Designing a minibinder against arsenate reductase ArsC

The site on bacterial arsenate reductase ArsC poses a chemical problem: oily side chains lie among acidic and basic ones, and a binder must cover the former without stranding the latter away from water. All structures and binding outcomes here are computed predictions, not measurements.

Target sequence: MADPIYNVLFVGSTNSVRSIIAECILNHAGAGRFVAYSAGCAPKGEVHPYVLDLLLRYEYPTSGLRSKNWQEMSSPEAKPLHFVFTLCERAAAEKCPVWQGQPVVAHWGLPDPAAAEESEAETRRAFDGTLRILTKRIGLFINLPLASLDERTLQQCVNDIGRHTEAD

Starting binder, 75 residues: QELNDSDFRLLLRIIEKILEQRREKKGGGDKKHERGRKYLSEEEVERAREMFFNYAEPMEDMYERKHRRRRHRDQ

Co-folded model of the target and the binder:
Amino acid sequence: MADPIYNVLFVGSTNSVRSIIAECILNHAGAGRFVAYSAGCAPKGEVHPYVLDLLLRYEYPTSGLRSKNWQEMSSPEAKPLHFVFTLCERAAAEKCPVWQGQPVVAHWGLPDPAAAEESEAETRRAFDGTLRILTKRIGLFINLPLASLDERTLQQCVNDIGRHTEAD
Amino acid sequence: QELNDSDFRLLLRIIEKILEQRREKKGGGDKKHERGRKYLSEEEVERAREMFFNYAEPMEDMYERKHRRRRHRDQ
Repeated sequence: MADPIYNVLFVGSTNSVRSIIAECILNHAGAGRFVAYSAGCAPKGEVHPYVLDLLLRYEYPTSGLRSKNWQEMSSPEAKPLHFVFTLCERAAAEKCPVWQGQPVVAHWGLPDPAAAEESEAETRRAFDGTLRILTKRIGLFINLPLASLDERTLQQCVNDIGRHTEAD
Repeated sequence: QELNDSDFRLLLRIIEKILEQRREKKGGGDKKHERGRKYLSEEEVERAREMFFNYAEPMEDMYERKHRRRRHRDQ
């Protein structure tokens, strides 16, 4: 039952929207098998208020959510990671820290739903769209036969999940 | 409850990679499923459905239910 718990890090830029949403989805959908974390390469220091509203509407726990620098997740004392998913182009392009645990790294890029000045309604729709895309990707990921896949095949599968842009 | 075309193509791509790994290993045991890896076994089809429907469908239903509930709309 309790074979290895997979530690998964979602890396965004500000760690205020995309990576926060992903952390919450995986901690919920993967409870008992996964523990998710998030961080940013240029953290804003706070979780976006619309994200908190969205998470509360979906009844996700929000306690403990924090915008933080990805260096906190790479110290020698940091938890070994099994997977690292970059959610923004900046995080994929910058020299990332050396992660403990030699994780599988894949790019799961998504548009920044807060990037342009838009109406509140448009921004909230973009946040909801982000949540739906991440829900599909994470759903596929947690159903991969992780224990039986070799490293090459696993890498290819997670790469494919991240390259696919989904429309409902 | 159907996958859209892009979801389905992604699922097939993932399954194809899993099947290719199995062929390369030629894993032990008997090969009851080895008749031409052209088609998915019944078990593989069921797993493919689990990879999408169990998680996508509950989330969509929860989203629709939440927007139709009688509690206050967000201000």

Each variant is made from the running best, initially this starting design, which meets ArsC with two helices. Residues belong to the binder unless marked as the target's.

1. Problem: In helix 1, Lys17 rests against target Gln156 and Cys157 and forms a salt bridge with target Asp160, while Glu24 pairs with target Arg152. Is K17D/E24R a help, a hindrance, or neither? Solution: A predicted hindrance. No reliable placement emerges, plausibly because both reversals turn attraction into repulsion.

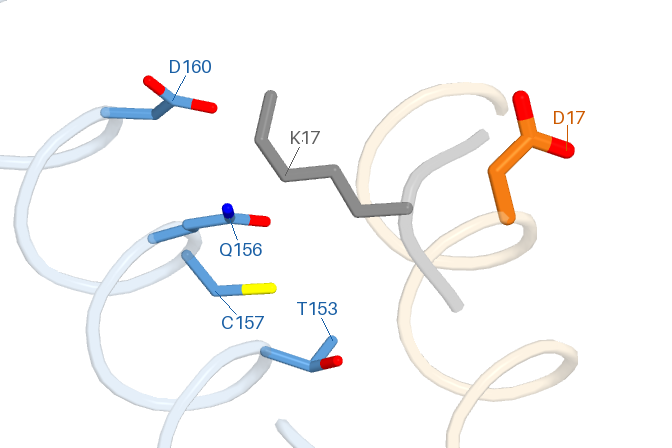
K17D near target Gln156, Cys157 and Asp160, with the old side chain gray, the new one orange and target residues blue. In every panel, a dashed line is a polar contact in that particular model; the text counts only contacts that most of the models share.

2. Problem: K17A/F52A trims the same lysine and helix 2's Phe52, which grazes target Leu140. Does it compromise recognition? Solution: Yes, predicted recognition is compromised. The binder's position becomes uncertain. Alanine may be too short at either site.

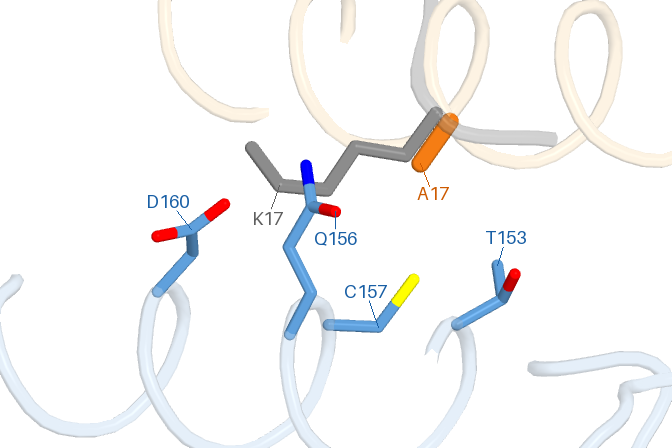
K17A beside target Gln156, Cys157 and Asp160.

3. Problem: Glu24 pairs with target Arg152, while Glu50 has no lasting contact. Rate E24Q/E50D: helps, hurts, or neutral? Solution: Neutral, as modelled. Gln24 only brushes the arginine and Asp50 stays uninvolved, suggesting that this salt bridge is dispensable.

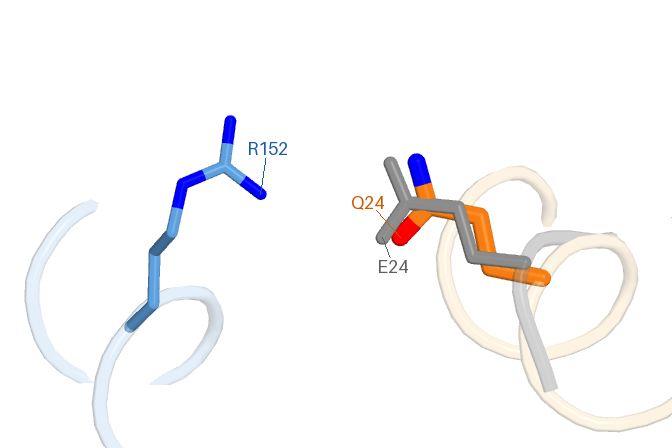
E24Q beside target Arg152.

4. Problem: D7E/F52V lengthens Asp7, salt-bridged to target Lys136, and removes the ring near target Leu140. What is your verdict? Solution: A hindrance to predicted binding. No dependable arrangement is found. The bridge may need aspartate's shorter reach, or Phe52 may support the binder's fold.

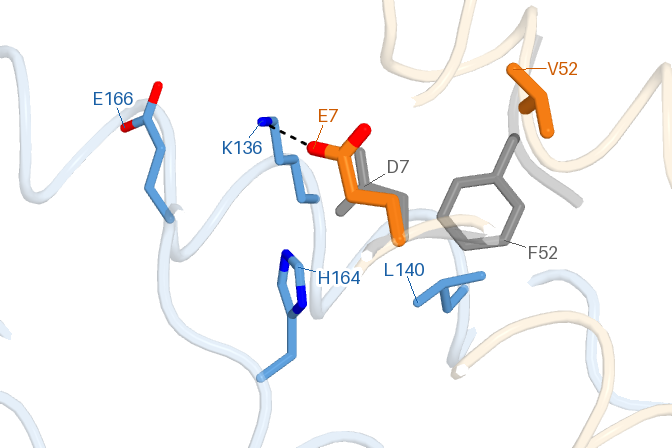
D7E/F52V with target Lys136 and Leu140.

5. Problem: Lys17 lies along target Gln156 and Cys157, and Lys66 along target Arg57 and Tyr58. Does K17S/K66Y compromise recognition? Solution: Yes, in the prediction. The complex is too uncertain to read. Small, polar serine may sacrifice packing, though the tyrosine could also be responsible.

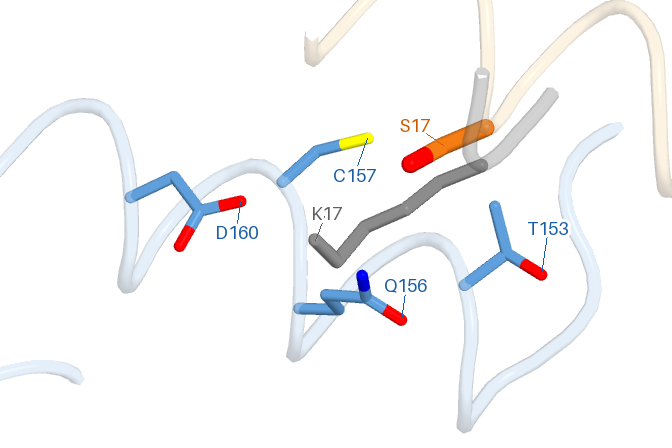
K17S near target Gln156, Cys157 and Asp160.

6. Problem: K17L/K66E replaces those same lysines with a hydrophobic residue and an acid. Does it help, hurt, or neither? Solution: The computed effect is about neutral, so the running best stays. The binder shifts, Glu66 disengages and Tyr55 leaves target Asn143. Leu17 still meets target Gln156 and Cys157, suggesting that packing matters more here than charge.

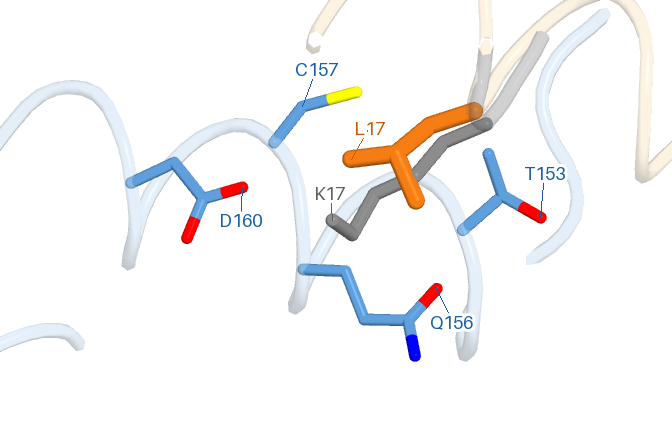
K17L near target Gln156, Cys157 and Asp160.

7. Problem: Leu10 nestles among target Leu140, Asp160, Ile161 and His164, and Phe52 skims that same leucine. What is your verdict on L10I/F52M? Solution: A predicted hindrance. The binder finds no convincing position. Isoleucine branches nearer the backbone and may fit poorly, but its effect cannot be separated from methionine's.

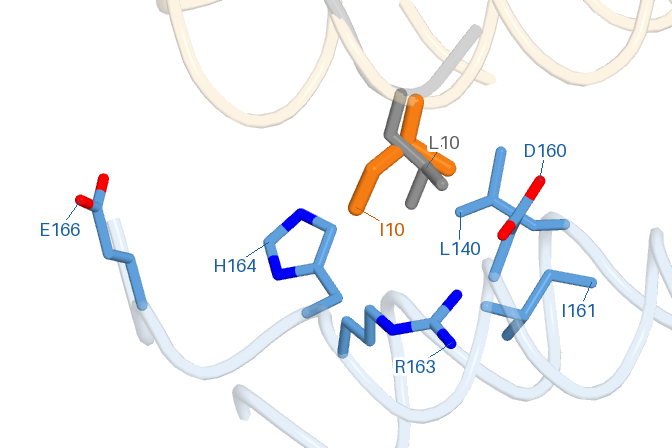
L10I among target Leu140, Asp160, Ile161 and His164.

8. Problem: L10P/F52Y alters the same pair beside target Leu140. Does recognition suffer? Solution: Yes, predicted recognition suffers greatly. No trustworthy contacts can be read. Proline lacks the backbone hydrogen that a helix needs, so it probably disrupts helix 1.

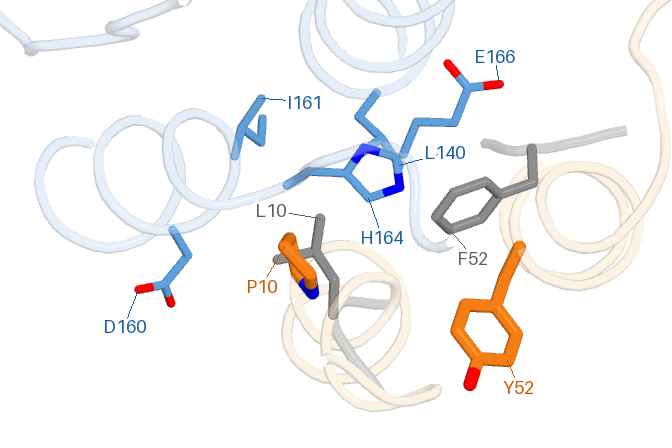
L10P/F52Y with target Leu140, Ile161 and His164.

9. Problem: Neither Pro58 nor Arg69 in helix 2 touches the target consistently. How do you rate P58Y/R69A? Solution: It helps predicted binding greatly and becomes the running best. Binder Tyr58 lies against target Ala29, Thr135, Gly139 and Ile142, hydrogen-bonding to the threonine's backbone, while Ala69 meets target Arg57 and Tyr58. The binder shifts: Met59 reaches target Lys136, and Arg65 and Arg68 engage target Glu59, though Leu10 leaves target Ile161 and Tyr55 leaves target Asn143. Replacing proline may steady the helix while the ring covers the space over glycine, and alanine may ease repulsion from target Arg57. Neither change can be credited alone.

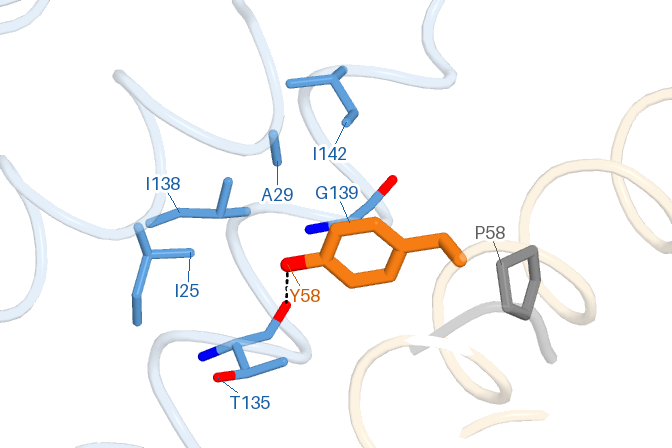
P58Y with target Ala29, Thr135, Gly139 and Ile142.

10. Problem: Loop residue Asn4 hydrogen-bonds to the backbone of target Asp168, and Ile14 touches target Ile161. Is N4I/I14Y a help, a hindrance, or neither? Solution: A large predicted hindrance. Ile4 lets go. Tyr14 reaches target Leu144, Cys157, Asp160 and Ile161, but Leu10 and Lys17 lose packing nearby, so the ring may be crowding its neighbours.

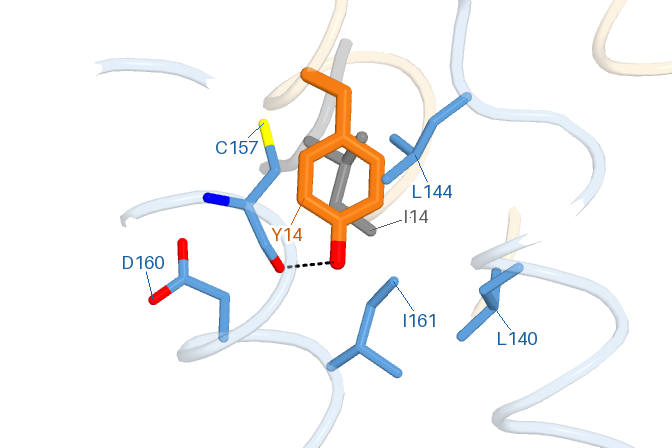
I14Y among target Leu144, Cys157, Asp160 and Ile161.

11. Problem: Ile18 covers target Pro145 and Leu149, while Arg65 hydrogen-bonds to target His28 and the backbone of target Tyr58 and Glu59. Does I18R/R65M compromise recognition? Solution: Yes, severely, as modelled. The binder sits differently, with Arg18 bridging to target Asp160 near the like-charged target Arg163, and Met65 disengaged. A new salt bridge apparently cannot repay the lost oily contact and hydrogen bonds.

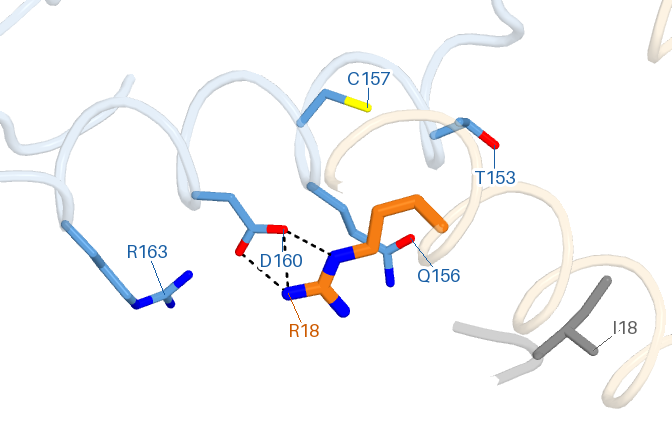
I18R with target Gln156, Cys157, Asp160 and Arg163.

12. Problem: Asn4 bonds to target Asp168, while Phe8 has no regular partner. Rate N4T/F8K: helps, hurts, or neutral? Solution: Neutral in the prediction, and not kept. Thr4 skims target Lys136, Glu166 and Asp168, and Lys8 stays free. Lys66 gains a salt bridge to target Asp168, perhaps offsetting the lost bond.

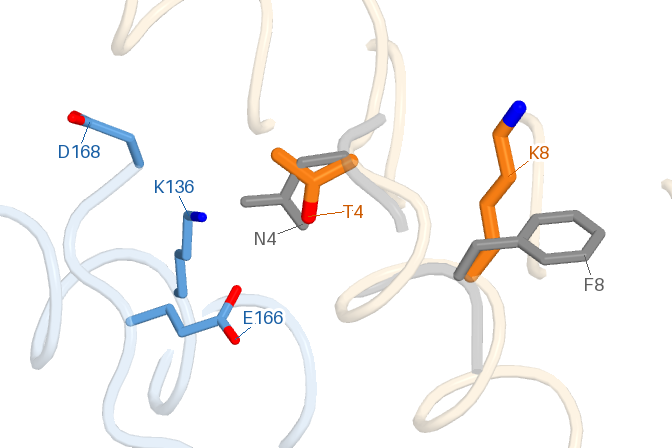
N4T/F8K with target Lys136, Glu166 and Asp168.

13. Problem: Ser6 hydrogen-bonds to target Glu166, and Met62 touches target Tyr60 and Thr135. What is your verdict on S6A/M62F? Solution: A predicted help, and the new running best. Ala6 rests against target Glu166, and Phe62 spreads across target Tyr58, Leu131, Arg132 and Thr135, while Glu24 loses its salt bridge. The broad ring plausibly fills this patch better, though helix-favoring alanine may contribute.

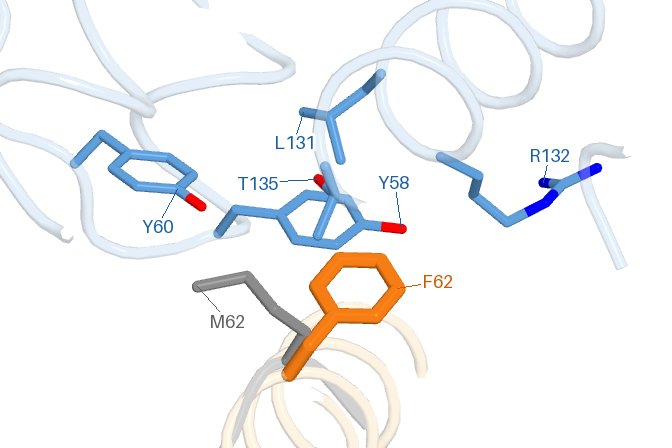
M62F among target Tyr58, Tyr60, Leu131, Arg132 and Thr135.

14. Problem: Ile14 meets target Ile161, and Lys17 meets target Gln156, Cys157 and Asp160. Does I14L/K17L compromise recognition? Solution: No, predicted recognition is essentially unaffected, and the running best stands. Leu14 touches target Leu140, Leu144, Cys157 and Ile161, while Leu17 keeps the packing without the salt bridge. Leucine seems to fit both spaces.

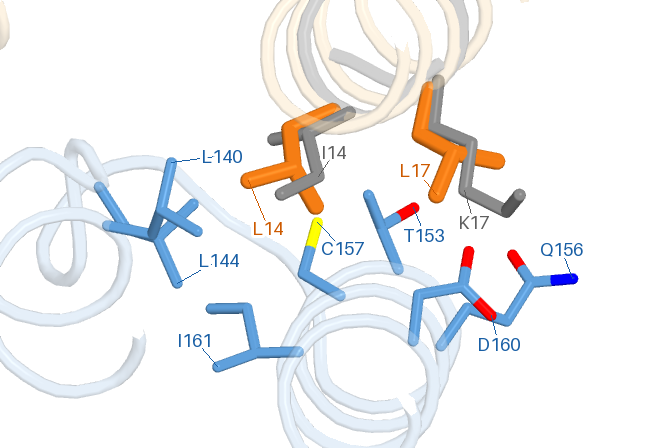
I14L/K17L with target Leu140, Leu144, Gln156, Cys157 and Ile161.

15. Problem: Ile14 sits against target Ile161, and Met51 touches target Asn143, also bonding to it through the binder's backbone. How do you rate I14F/M51S? Solution: It hurts predicted binding badly. Phe14 contacts target Leu144, Cys157 and Ile161, and Ser51 bonds to the backbone of target Asn143. Leu10 and Glu24 regain contacts, but Asp7, Lys17 and Gln21 lose packing. Again, a ring at position 14 may be too bulky.

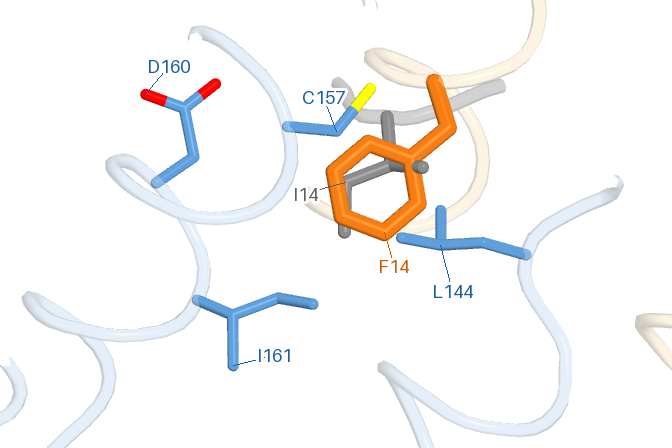
I14F among target Leu144, Cys157, Asp160 and Ile161.

16. Problem: Lys26 makes no lasting contact, while Arg73 lies against the similarly charged target Arg57. Is K26Q/R73N a help, a hindrance, or neither? Solution: Neither, really, by prediction, so it is set aside. Gln26 stays free and Asn73 keeps the contact without the charge. Water may already soften the repulsion.

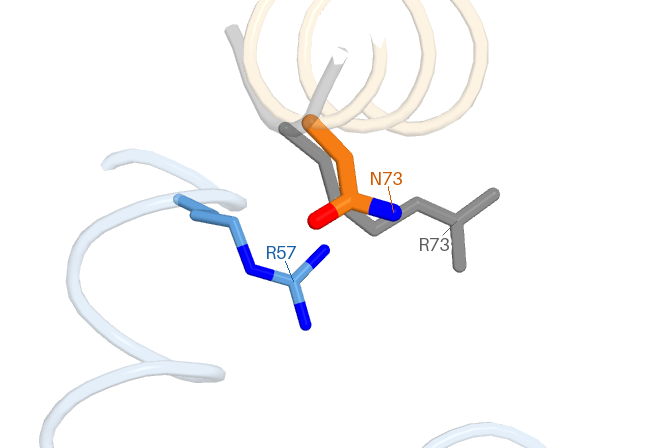
R73N beside target Arg57.

17. Problem: Lys17 spans target Gln156, Cys157 and Asp160, and Lys25 hydrogen-bonds to the backbone of target Ser148. Does K17V/K25R compromise recognition? Solution: Yes, modelled recognition is compromised. Val17 retains only target Gln156, and Arg25 loses its hold. Valine is probably too short, though either loss could matter.

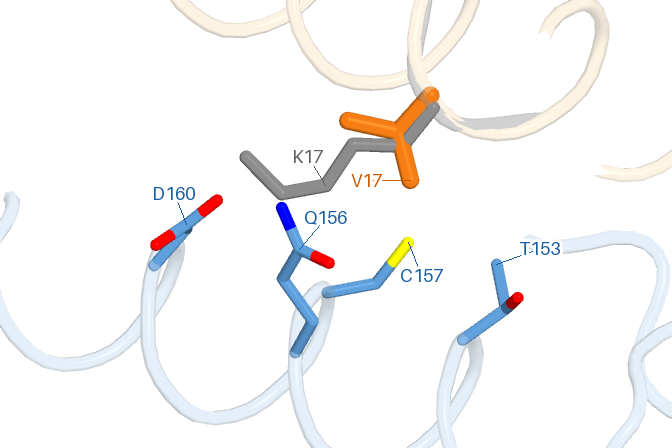
K17V near target Gln156, Cys157 and Asp160.

The overall best is variant 13, which carries S6A/P58Y/M62F/R69A and is predicted to bind far better than the start, with a confidently modelled interface.

Final sequence: QELNDADFRLLLRIIEKILEQRREKKGGGDKKHERGRKYLSEEEVERAREMFFNYAEYMEDFYERKHRARRHRDQ

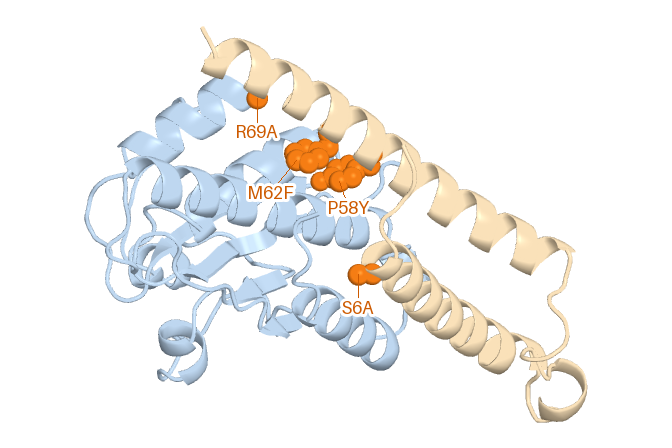
The final complex, with the target pale blue, the binder pale orange and side chains that differ from the start as orange spheres.

On helix 1, the predictions favor medium-sized aliphatic side chains at positions 10, 14 and 18, facing target Leu140, Ile161, Pro145 and Leu149. Position 17 appears to need the reach of lysine or leucine. Around these, Asp7 and Arg13 pair with target Lys136 and Asp160, while Gln21 and Lys25 bond to the target's backbone.

On helix 2, they favor aromatics at positions 58 and 62 around target Thr135, a small residue at 69, and arginines at 65 and 68 facing target Glu59. They disfavor proline within the contacting helices, rings at 14, short residues at 17 and arginine at 18, and they advise caution in replacing Met51 or Phe52. Because the changes come in pairs, each of these single-position preferences remains an inference.